Engineer: The target is a DUF1905 domain-containing protein from Hymenobacter.

Target sequence: MESFQAEQKFEAVIEADSADGGLFVAVPFSVQEMYGTKGKLPVQTTLDGFPYRTTLAPLGDGHHGLPVPREVRRALGKTVGDTLRVALRHAPEVHVVTLPPDLAGALDAAPAARTFFETLPRPDQRDYVRWLDGAKTTEGRTQRLATTIQRLRNGQKRA

Starting minibinder: SEEEERRGRRMALEIWEMVFAQARAKGNRDIMARLRRAKDRFLAGEIDYEEAVVEIYRLFKELNA

Folding the sequences together gives this model.
């Protein structure tokens, strides 16, 4: 079984979902036949060359759509009826770590810690967030937050 | 909603990472520095995630001009 998937290239017109007005492009091939799933498929894409990571969603008729959210449409200057040049490949989900507000605020107040945190690989960033979120009490979380900032100032990852 | 805000912020940072990697691969230190400043402004709340994606796209176009 391959862990690597070939890149697919196509052009497609931006369409509107009549129910909620969300915009998407239809994927012009069978995701089930190509990738073996009827469900969602995480993909790495380029839209007119601009990199964009998203998840293909089933449309309910055996086909999949690639969502084109407002922030991407605004950047590209495109809307319903416009054509996109799409390149996509199946990719394991790679998440940018979402920071809890208290961690984000503490990093804003500590520029050296923020700089080091931002250089950490995503798994190491996630380890800090997970440890912080694992605290059982508000007091415990506050202590873990202070410890996190101190270790980041010292150039240390969580483990 | 709060969940949608978190998703948009995640998307903006993912796009930033991909464009920054391209700038680094090309050795374009000016674009790298401008990308870092855009990220700093975004994380500080000076611009929202939609504005961040627009700015990242402009830098992407300059990088590939």
């Amino acid at each position: 079984m391959e862990s690597f998937q070939a890149e697919q290239k196509f052009e497609a017109v931006i369409e509107a979902d009549s129910a909620d007005g969300g915009l998407f492009v239809a994927v012009p091939f069978s995701v089930q036949e190509m990738y073996g799933t009827k469900g969602k498929l995480p993909v790495q894409t380029t839209l007119d060359g601009f990199p964009y990571r998203t998840t293909l969603a089933p449309l309910g008729d055996g086909h999949h759509g690639l969502p084109v959210p407002r922030e991407v449409r605004r950047a590209l200057g495109k809307t319903v009826g416009d054509t996109l040049r799409v390149a996509l490949r199946h990719a394991p989900e790679v998440h940018v770590v979402t920071l809890p507000p208290d961690l984000a605020g503490a990093l804003d107040a500590a520029p050296a810690a923020r700089t080091f945190f931002e250089t950490l690989p995503r798994p190491d960033q996630r380890d800090y967030v997970r440890w912080l979120d694992g605290a059982k009490t508000t007091e415990g979380r506050t202590q873990r937050l202070a410890t996190t900032i101190q270790r980041l100032r010292n150039g240390q990852k969580r483990a | 909603s709060e969940e949608e805000e978190r998703r948009g912020r995640r998307m903006a940072l993912e796009i930033w990472e991909m464009v920054f990697a391209q700038a680094r691969a090309k050795g374009n230190r000016d674009i790298m520095a401008r990308l870092r400043r855009a990220k700093d402004r975004f994380l500080a709340g000076e611009i929202d995630y939609e504005e961040a994606v627009v700015e990242i796209y402009r830098l992407f176009k300059e990088l590939n001009a």

Analyst: Every structure and binding verdict here is a prediction drawn from a modeled interface, not a measurement.

Engineer: Binder Met18, in helix 1, rests against the target's Pro51 and Tyr52. Does M18I weaken or strengthen the association?

Analyst: It is predicted to weaken it greatly, so the starting design remains the incumbent. Ile18 keeps Pro51 but trades Tyr52 for target Arg53, while binder Arg7 gains a salt bridge to target Glu71. The shorter, branched isoleucine probably cannot follow methionine's flexible path to the aromatic ring.

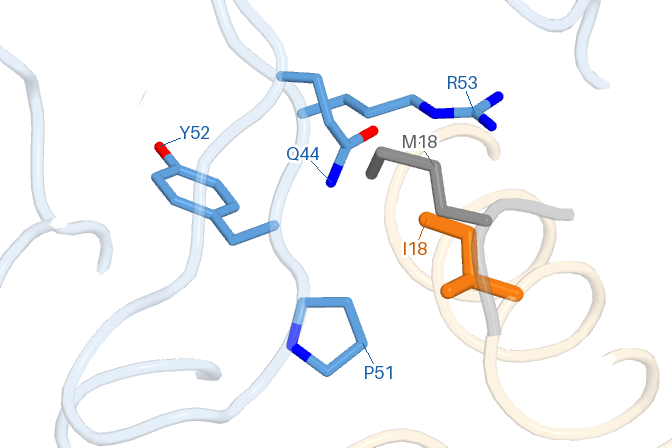
M18I beside target Gln44, Pro51, Tyr52 and Arg53, with the old side chain gray, the new one orange and target residues blue. In every panel, a dashed line is a polar contact in that particular model; the discussion ignores those that don't recur across predictions.

Engineer: In helix 3, binder Tyr57 lies against target Phe50, Ala75 and Leu76. What's the binding verdict on Y57I?

Analyst: Unfavorable: much weaker predicted binding. The design has no reliable placement on the target, so its contacts are unknown. A plausible reason is that isoleucine is too short to span this nonpolar patch as the ring does.

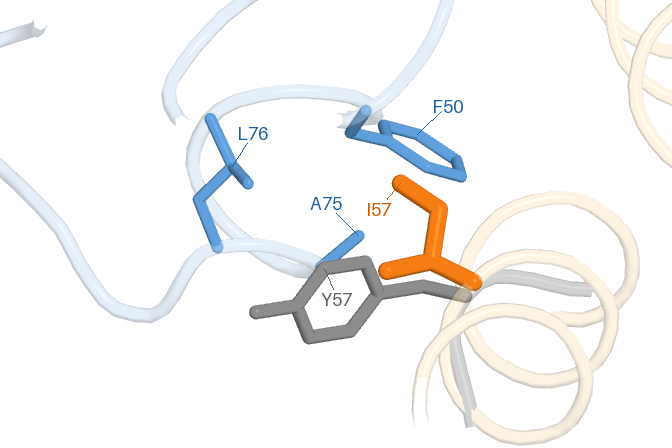
Y57I laid onto the earlier design's pose, with target Phe50, Ala75 and Leu76.

Engineer: Binder Glu50, also in helix 3, forms salt bridges with target Arg70 and Arg74 while touching the like-charged Glu71. Sort E50K into stronger binder, weaker binder or no change.

Analyst: A far weaker binder, as modeled. Lys50 touches only Glu71, and both bridges disappear. Binder Val53 also loses target Phe50, and binder Val54 loses target Arg74 and Ala75. Putting a positive charge before two arginines likely costs much more than relieving the repulsion from one glutamate gains.

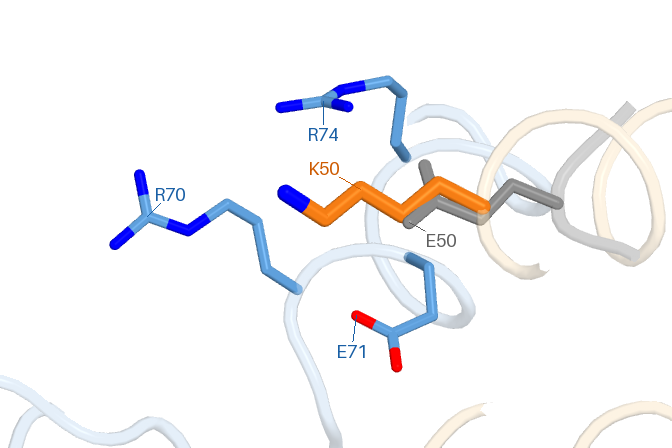
E50K with target Arg70, Glu71 and Arg74.

Engineer: Further along helix 3, binder Phe60 covers target Gly49, Phe50 and Pro51. Does F60W weaken or strengthen the association?

Analyst: It strengthens it in the prediction, and this design becomes the incumbent. Trp60 meets the same residues, while binder Val53 loses its contact with Phe50. The larger ring may cover this shallow nonpolar surface more fully, though no new partner accounts for the gain.

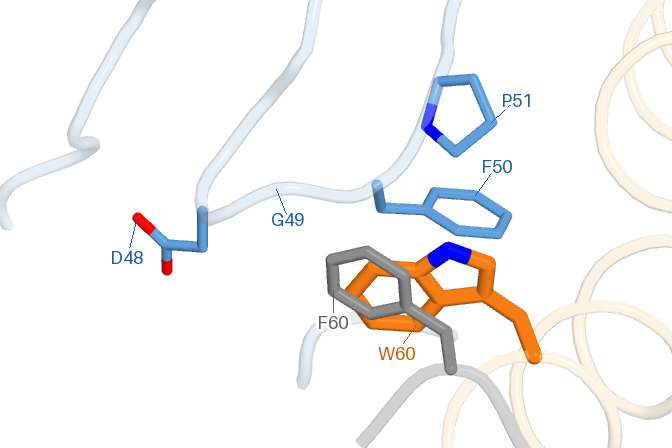
F60W with target Asp48, Gly49, Phe50 and Pro51.

Engineer: With Trp60 carried forward, binder Val53 in helix 3 touches only target Glu71. What's the verdict on V53Y?

Analyst: Unfavorable, with a large drop in computed binding. Tyr53 reaches target Phe50, Val72 and Ala75 as well as Glu71, and target Pro51 now meets binder Ile15 instead of Val19. The ring probably crowds the interface and disturbs its neighbors, so touching more residues need not mean fitting better.

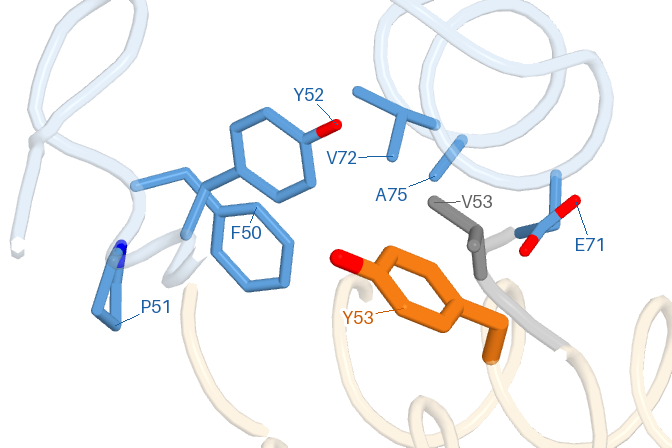
V53Y among target Phe50, Pro51, Tyr52, Glu71, Val72 and Ala75.

Engineer: Back to binder Tyr57, over target Phe50, Ala75 and Leu76. Is Y57E a stronger binder, a weaker one or no different?

Analyst: A much weaker binder is predicted. Glu57 still meets Phe50 and Ala75 but misses Leu76, and burying a carboxylate against nonpolar groups is generally costly. Together with Y57I, this suggests that the patch needs a large, mostly hydrophobic side chain.

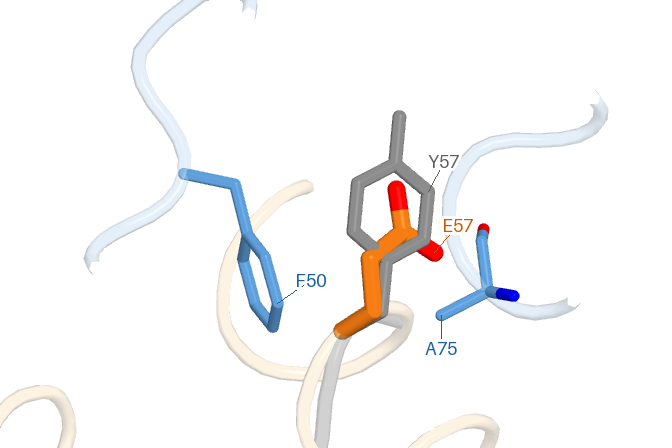
Y57E with target Phe50 and Ala75, the old binder laid onto the new pose.

Engineer: In the incumbent, binder Arg36 of helix 2 touches target Glu118 and forms a salt bridge with it. Does R36H weaken or strengthen the association?

Analyst: Neither: predicted binding is about the same, and the incumbent stays. His36 has no lasting contact with the target, which suggests that the salt bridge contributes little.

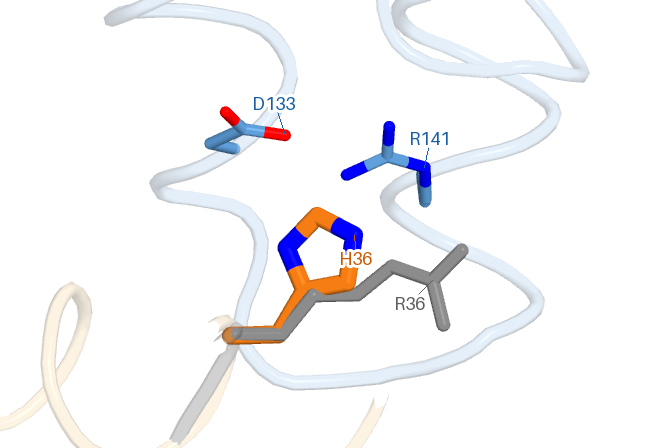
R36H with target Asp133 and Arg141, the old binder laid onto the new pose.

Engineer: What's the verdict on R36W, replacing that same partner of target Glu118?

Analyst: Unfavorable: weaker modeled binding. Trp36 also finds no steady partner, and the binder shifts on the target. Since histidine gives up the bridge harmlessly, tryptophan's bulk or hydrophobicity is the likelier cause, though the contacts do not show how.

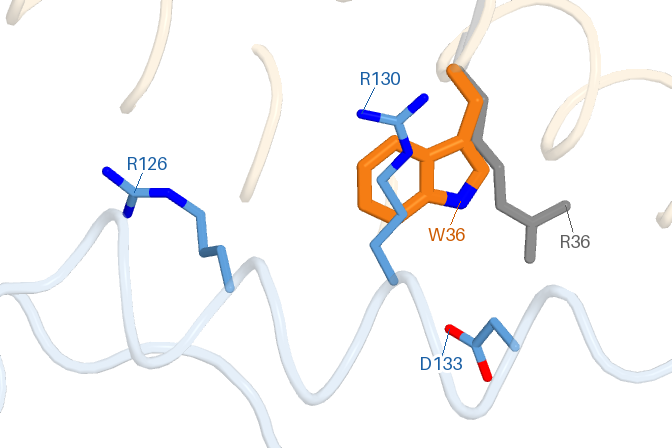
R36W with target Arg126, Arg130 and Asp133, the old binder laid onto the new pose.

Engineer: Binder Val54, in helix 3, sits against target Arg74 and Ala75. Where does V54E belong: stronger, weaker or unchanged?

Analyst: Weaker, by prediction. Glu54 only grazes those two residues and makes no salt bridge with the arginine. Valine probably fits against the alanine and the hydrocarbon part of Arg74, so a nearby positive charge does not by itself call for an acid.

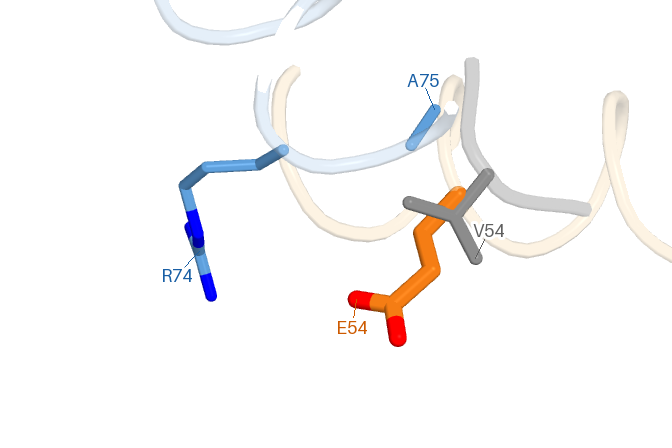
V54E with target Arg74 and Ala75.

Engineer: Returning to binder Val53 and its contact with target Glu71, does V53N weaken or strengthen the association?

Analyst: It is expected to weaken it sharply. No trustworthy bound arrangement emerges, so there are no new contacts to read. Asparagine is close to valine in size, which hints that nonpolar character matters here too.

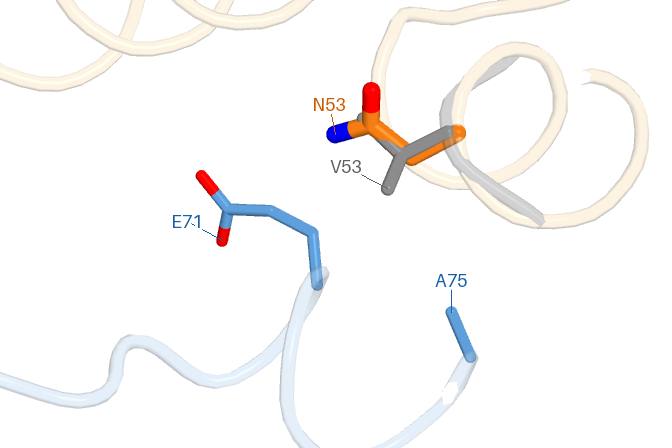
V53N laid onto the earlier design's pose, with target Glu71 and Ala75.

Engineer: Binder Met18 still touches target Pro51 and Tyr52. What's the verdict on M18I now that Trp60 is present?

Analyst: Unfavorable: computed binding is weaker than the incumbent's. Ile18 retains only Pro51. Tyr52 is lost in both backgrounds, supporting the idea that methionine's reach is what suits this position.

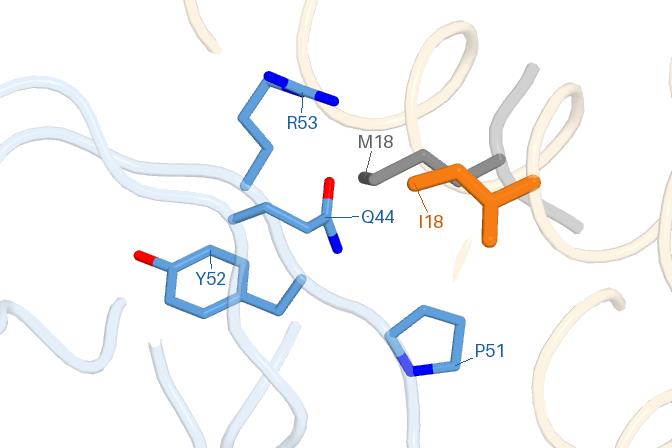
M18I with target Gln44, Pro51, Tyr52 and Arg53.

Engineer: Binder Glu17, in helix 1, leans on target Arg122 in the incumbent. Sort E17Q: stronger, weaker or no change?

Analyst: No real change is predicted, so Glu17 stays. Gln17 hydrogen-bonds to Arg122 and touches target Val96. A neutral amide of similar shape seems to serve as well as the negative charge.

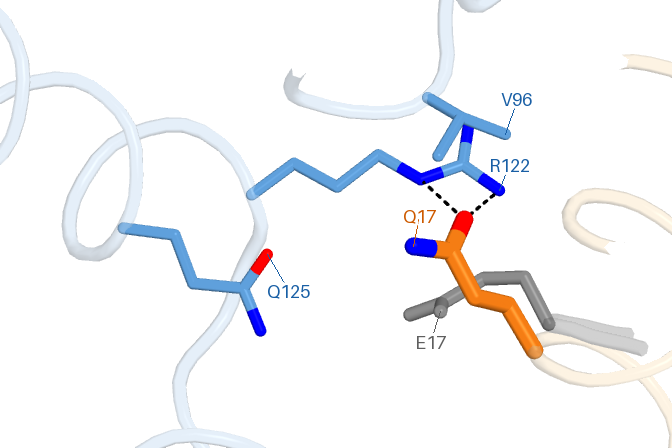
E17Q with target Val96, Arg122 and Gln125.

Engineer: Binder Met11, also in helix 1, contacts target Tyr52, Pro69 and Glu71. Does M11L weaken or strengthen the association?

Analyst: It strengthens the modeled association, making M11L/F60W the incumbent. Leu11 keeps Tyr52 and Glu71 but gives up Pro69 as the binder repositions. Leucine favors helices and has less flexibility to lose on binding, which may help, but the contacts alone do not explain the improvement.

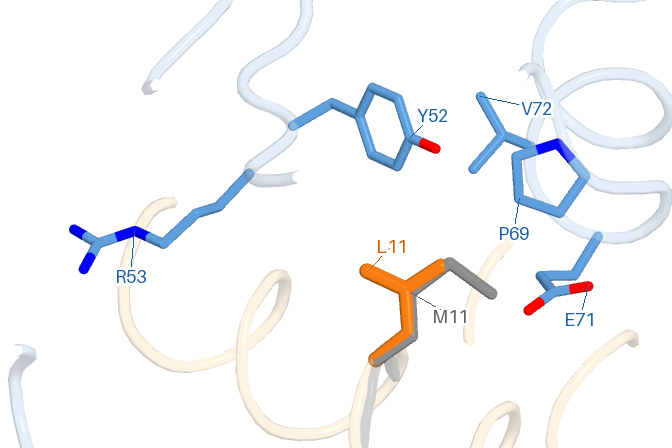
M11L with target Tyr52, Arg53, Pro69, Glu71 and Val72, the old binder laid onto the new pose.

Engineer: Next door, binder Arg10 forms a salt bridge with target Asp133. What's the binding verdict on R10K?

Analyst: Indifferent: predicted binding hardly changes, and Arg10 is kept. The pose moves, and Lys10 holds no consistent target contact despite its positive charge. The bridge appears dispensable, perhaps because water competes well for both partners.

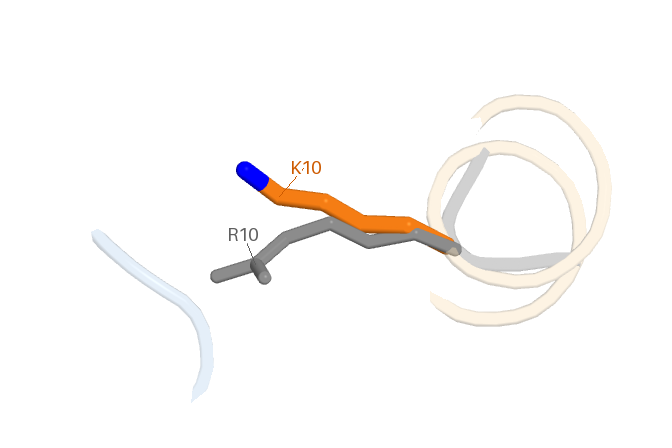
R10K, with the old binder laid onto the new pose and no target residue close enough to draw.

Engineer: Binder Glu3, near the start of helix 1, has no steady partner on the target. Is E3D stronger, weaker or unchanged?

Analyst: Essentially unchanged in the prediction, so it is not adopted. Asp3 likewise makes no lasting contact, which probably explains why shortening the acid matters little. The binder shifts and its Leu13 meets target Val96, without evident benefit.

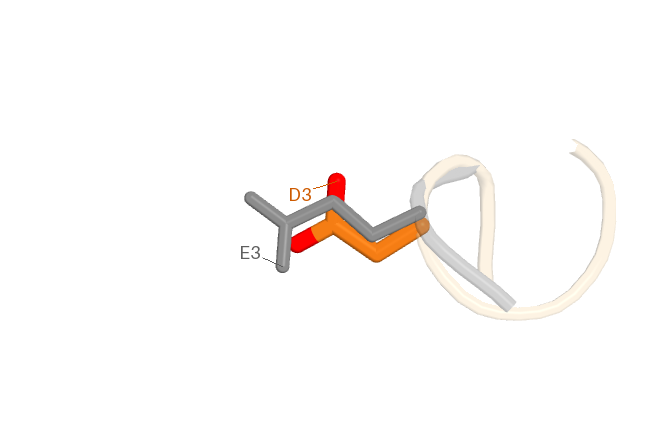
E3D, with the old binder laid onto the new pose and no target residue near enough to show.

Engineer: Binder Val53 still rests against target Glu71. Does V53L weaken or strengthen the association?

Analyst: It weakens the predicted association. Leu53 adds target Val72, but the pose changes: binder Glu50 no longer lies snugly against target Arg70, and binder Val54 loses target Ala75. As with tyrosine, extra bulk seems to displace neighboring contacts, even when it amounts to a single carbon.

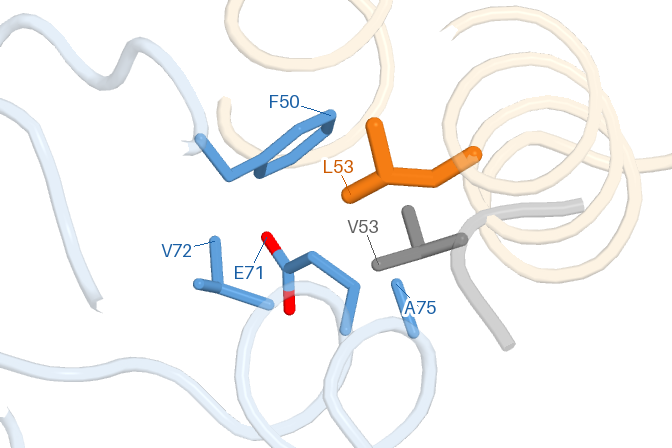
V53L with target Phe50, Glu71, Val72 and Ala75.

Engineer: Binder Val19, in helix 1, touches target Pro51. What's the verdict on V19S?

Analyst: Unfavorable: weaker binding is expected. Ser19 only brushes target Phe50 and Pro51, and the binder moves. A small polar side chain likely offers too little nonpolar surface to the proline ring.

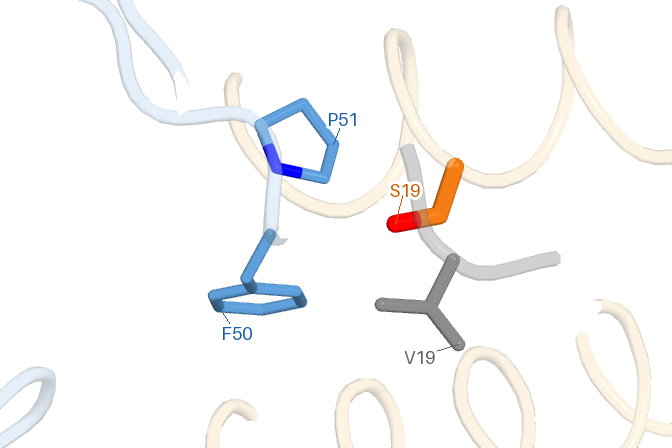
V19S with target Phe50 and Pro51.

Engineer: One helical turn earlier, binder Ile15 presses against target Phe50. Which bin takes I15K: stronger, weaker or no change?

Analyst: Weaker, by a large predicted margin. The design cannot be placed on the target with confidence, so its contacts are uncertain. Lysine would presumably remove hydrophobic packing and bury a charge beside the phenyl ring.

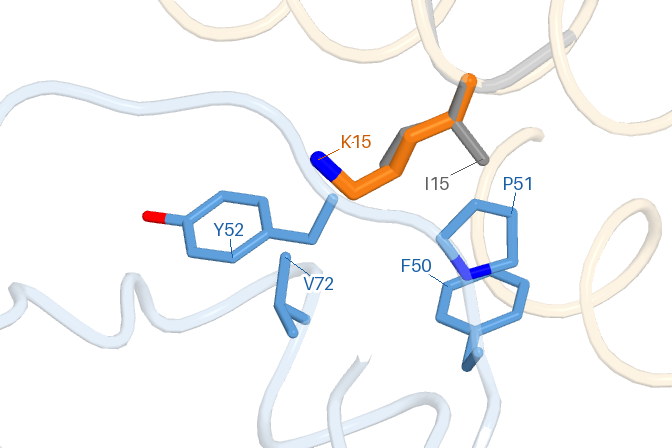
I15K laid onto the earlier design's pose, with target Phe50, Pro51, Tyr52 and Val72.

Engineer: Binder Arg6, early in helix 1, makes no persistent target contact. Does R6Q weaken or strengthen the association?

Analyst: Neither, as modeled, and the incumbent stands. Gln6 also lacks a steady partner, so the position probably contributes little. A shift in pose brings binder Asp40 near the like-charged target Asp108, with no apparent net cost.

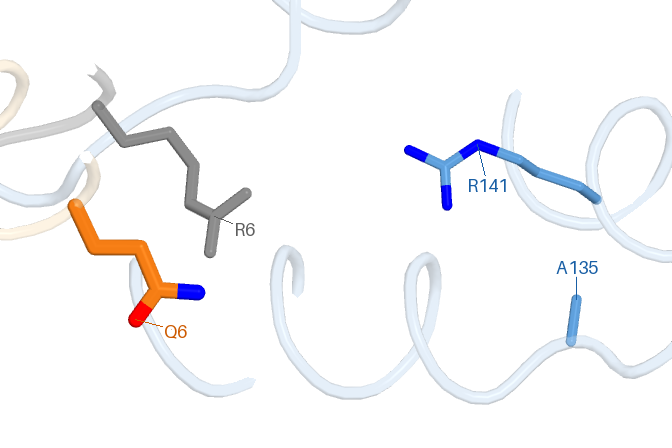
R6Q with target Ala135 and Arg141.

Engineer: Which design comes out best overall?

Analyst: M11L/F60W, which is predicted to bind far better than the starting design and has a confidently modeled interface.

Its sequence is: SEEEERRGRRLALEIWEMVFAQARAKGNRDIMARLRRAKDRFLAGEIDYEEAVVEIYRLWKELNA

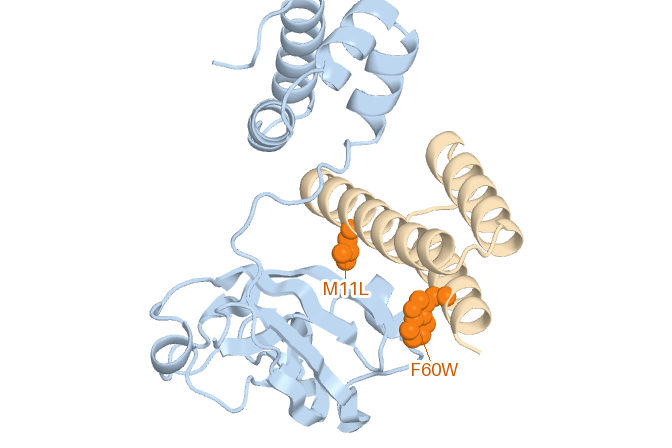
The whole final complex, with the target pale blue, the binder pale orange and the M11L/F60W side chains as orange spheres.

Engineer: What does this target want from a binder?

Analyst: The predictions favor a closely fitted hydrophobic face on binder helices 1 and 3, covering target Phe50, Pro51 and Tyr52 and the helix bearing Glu71, Ala75 and Leu76. On binder helix 1, that means leucine at 11, nonpolar branched side chains at 15 and 19, and methionine's long reach at 18. On helix 3, it means compact valines at 53 and 54 and large aromatics, Tyr57 and Trp60. The charge that appears to matter most is binder Glu50, facing target Arg70 and Arg74.

They disfavor reversing that charge, adding charge at binder positions 15, 54 or 57, placing polar groups at 19 or 53, enlarging Val53, or shortening Met18 or Tyr57. Binder positions 3, 6, 10, 17 and 36 accept the polar replacements tried with no gain in predicted binding, though tryptophan at 36 is best avoided.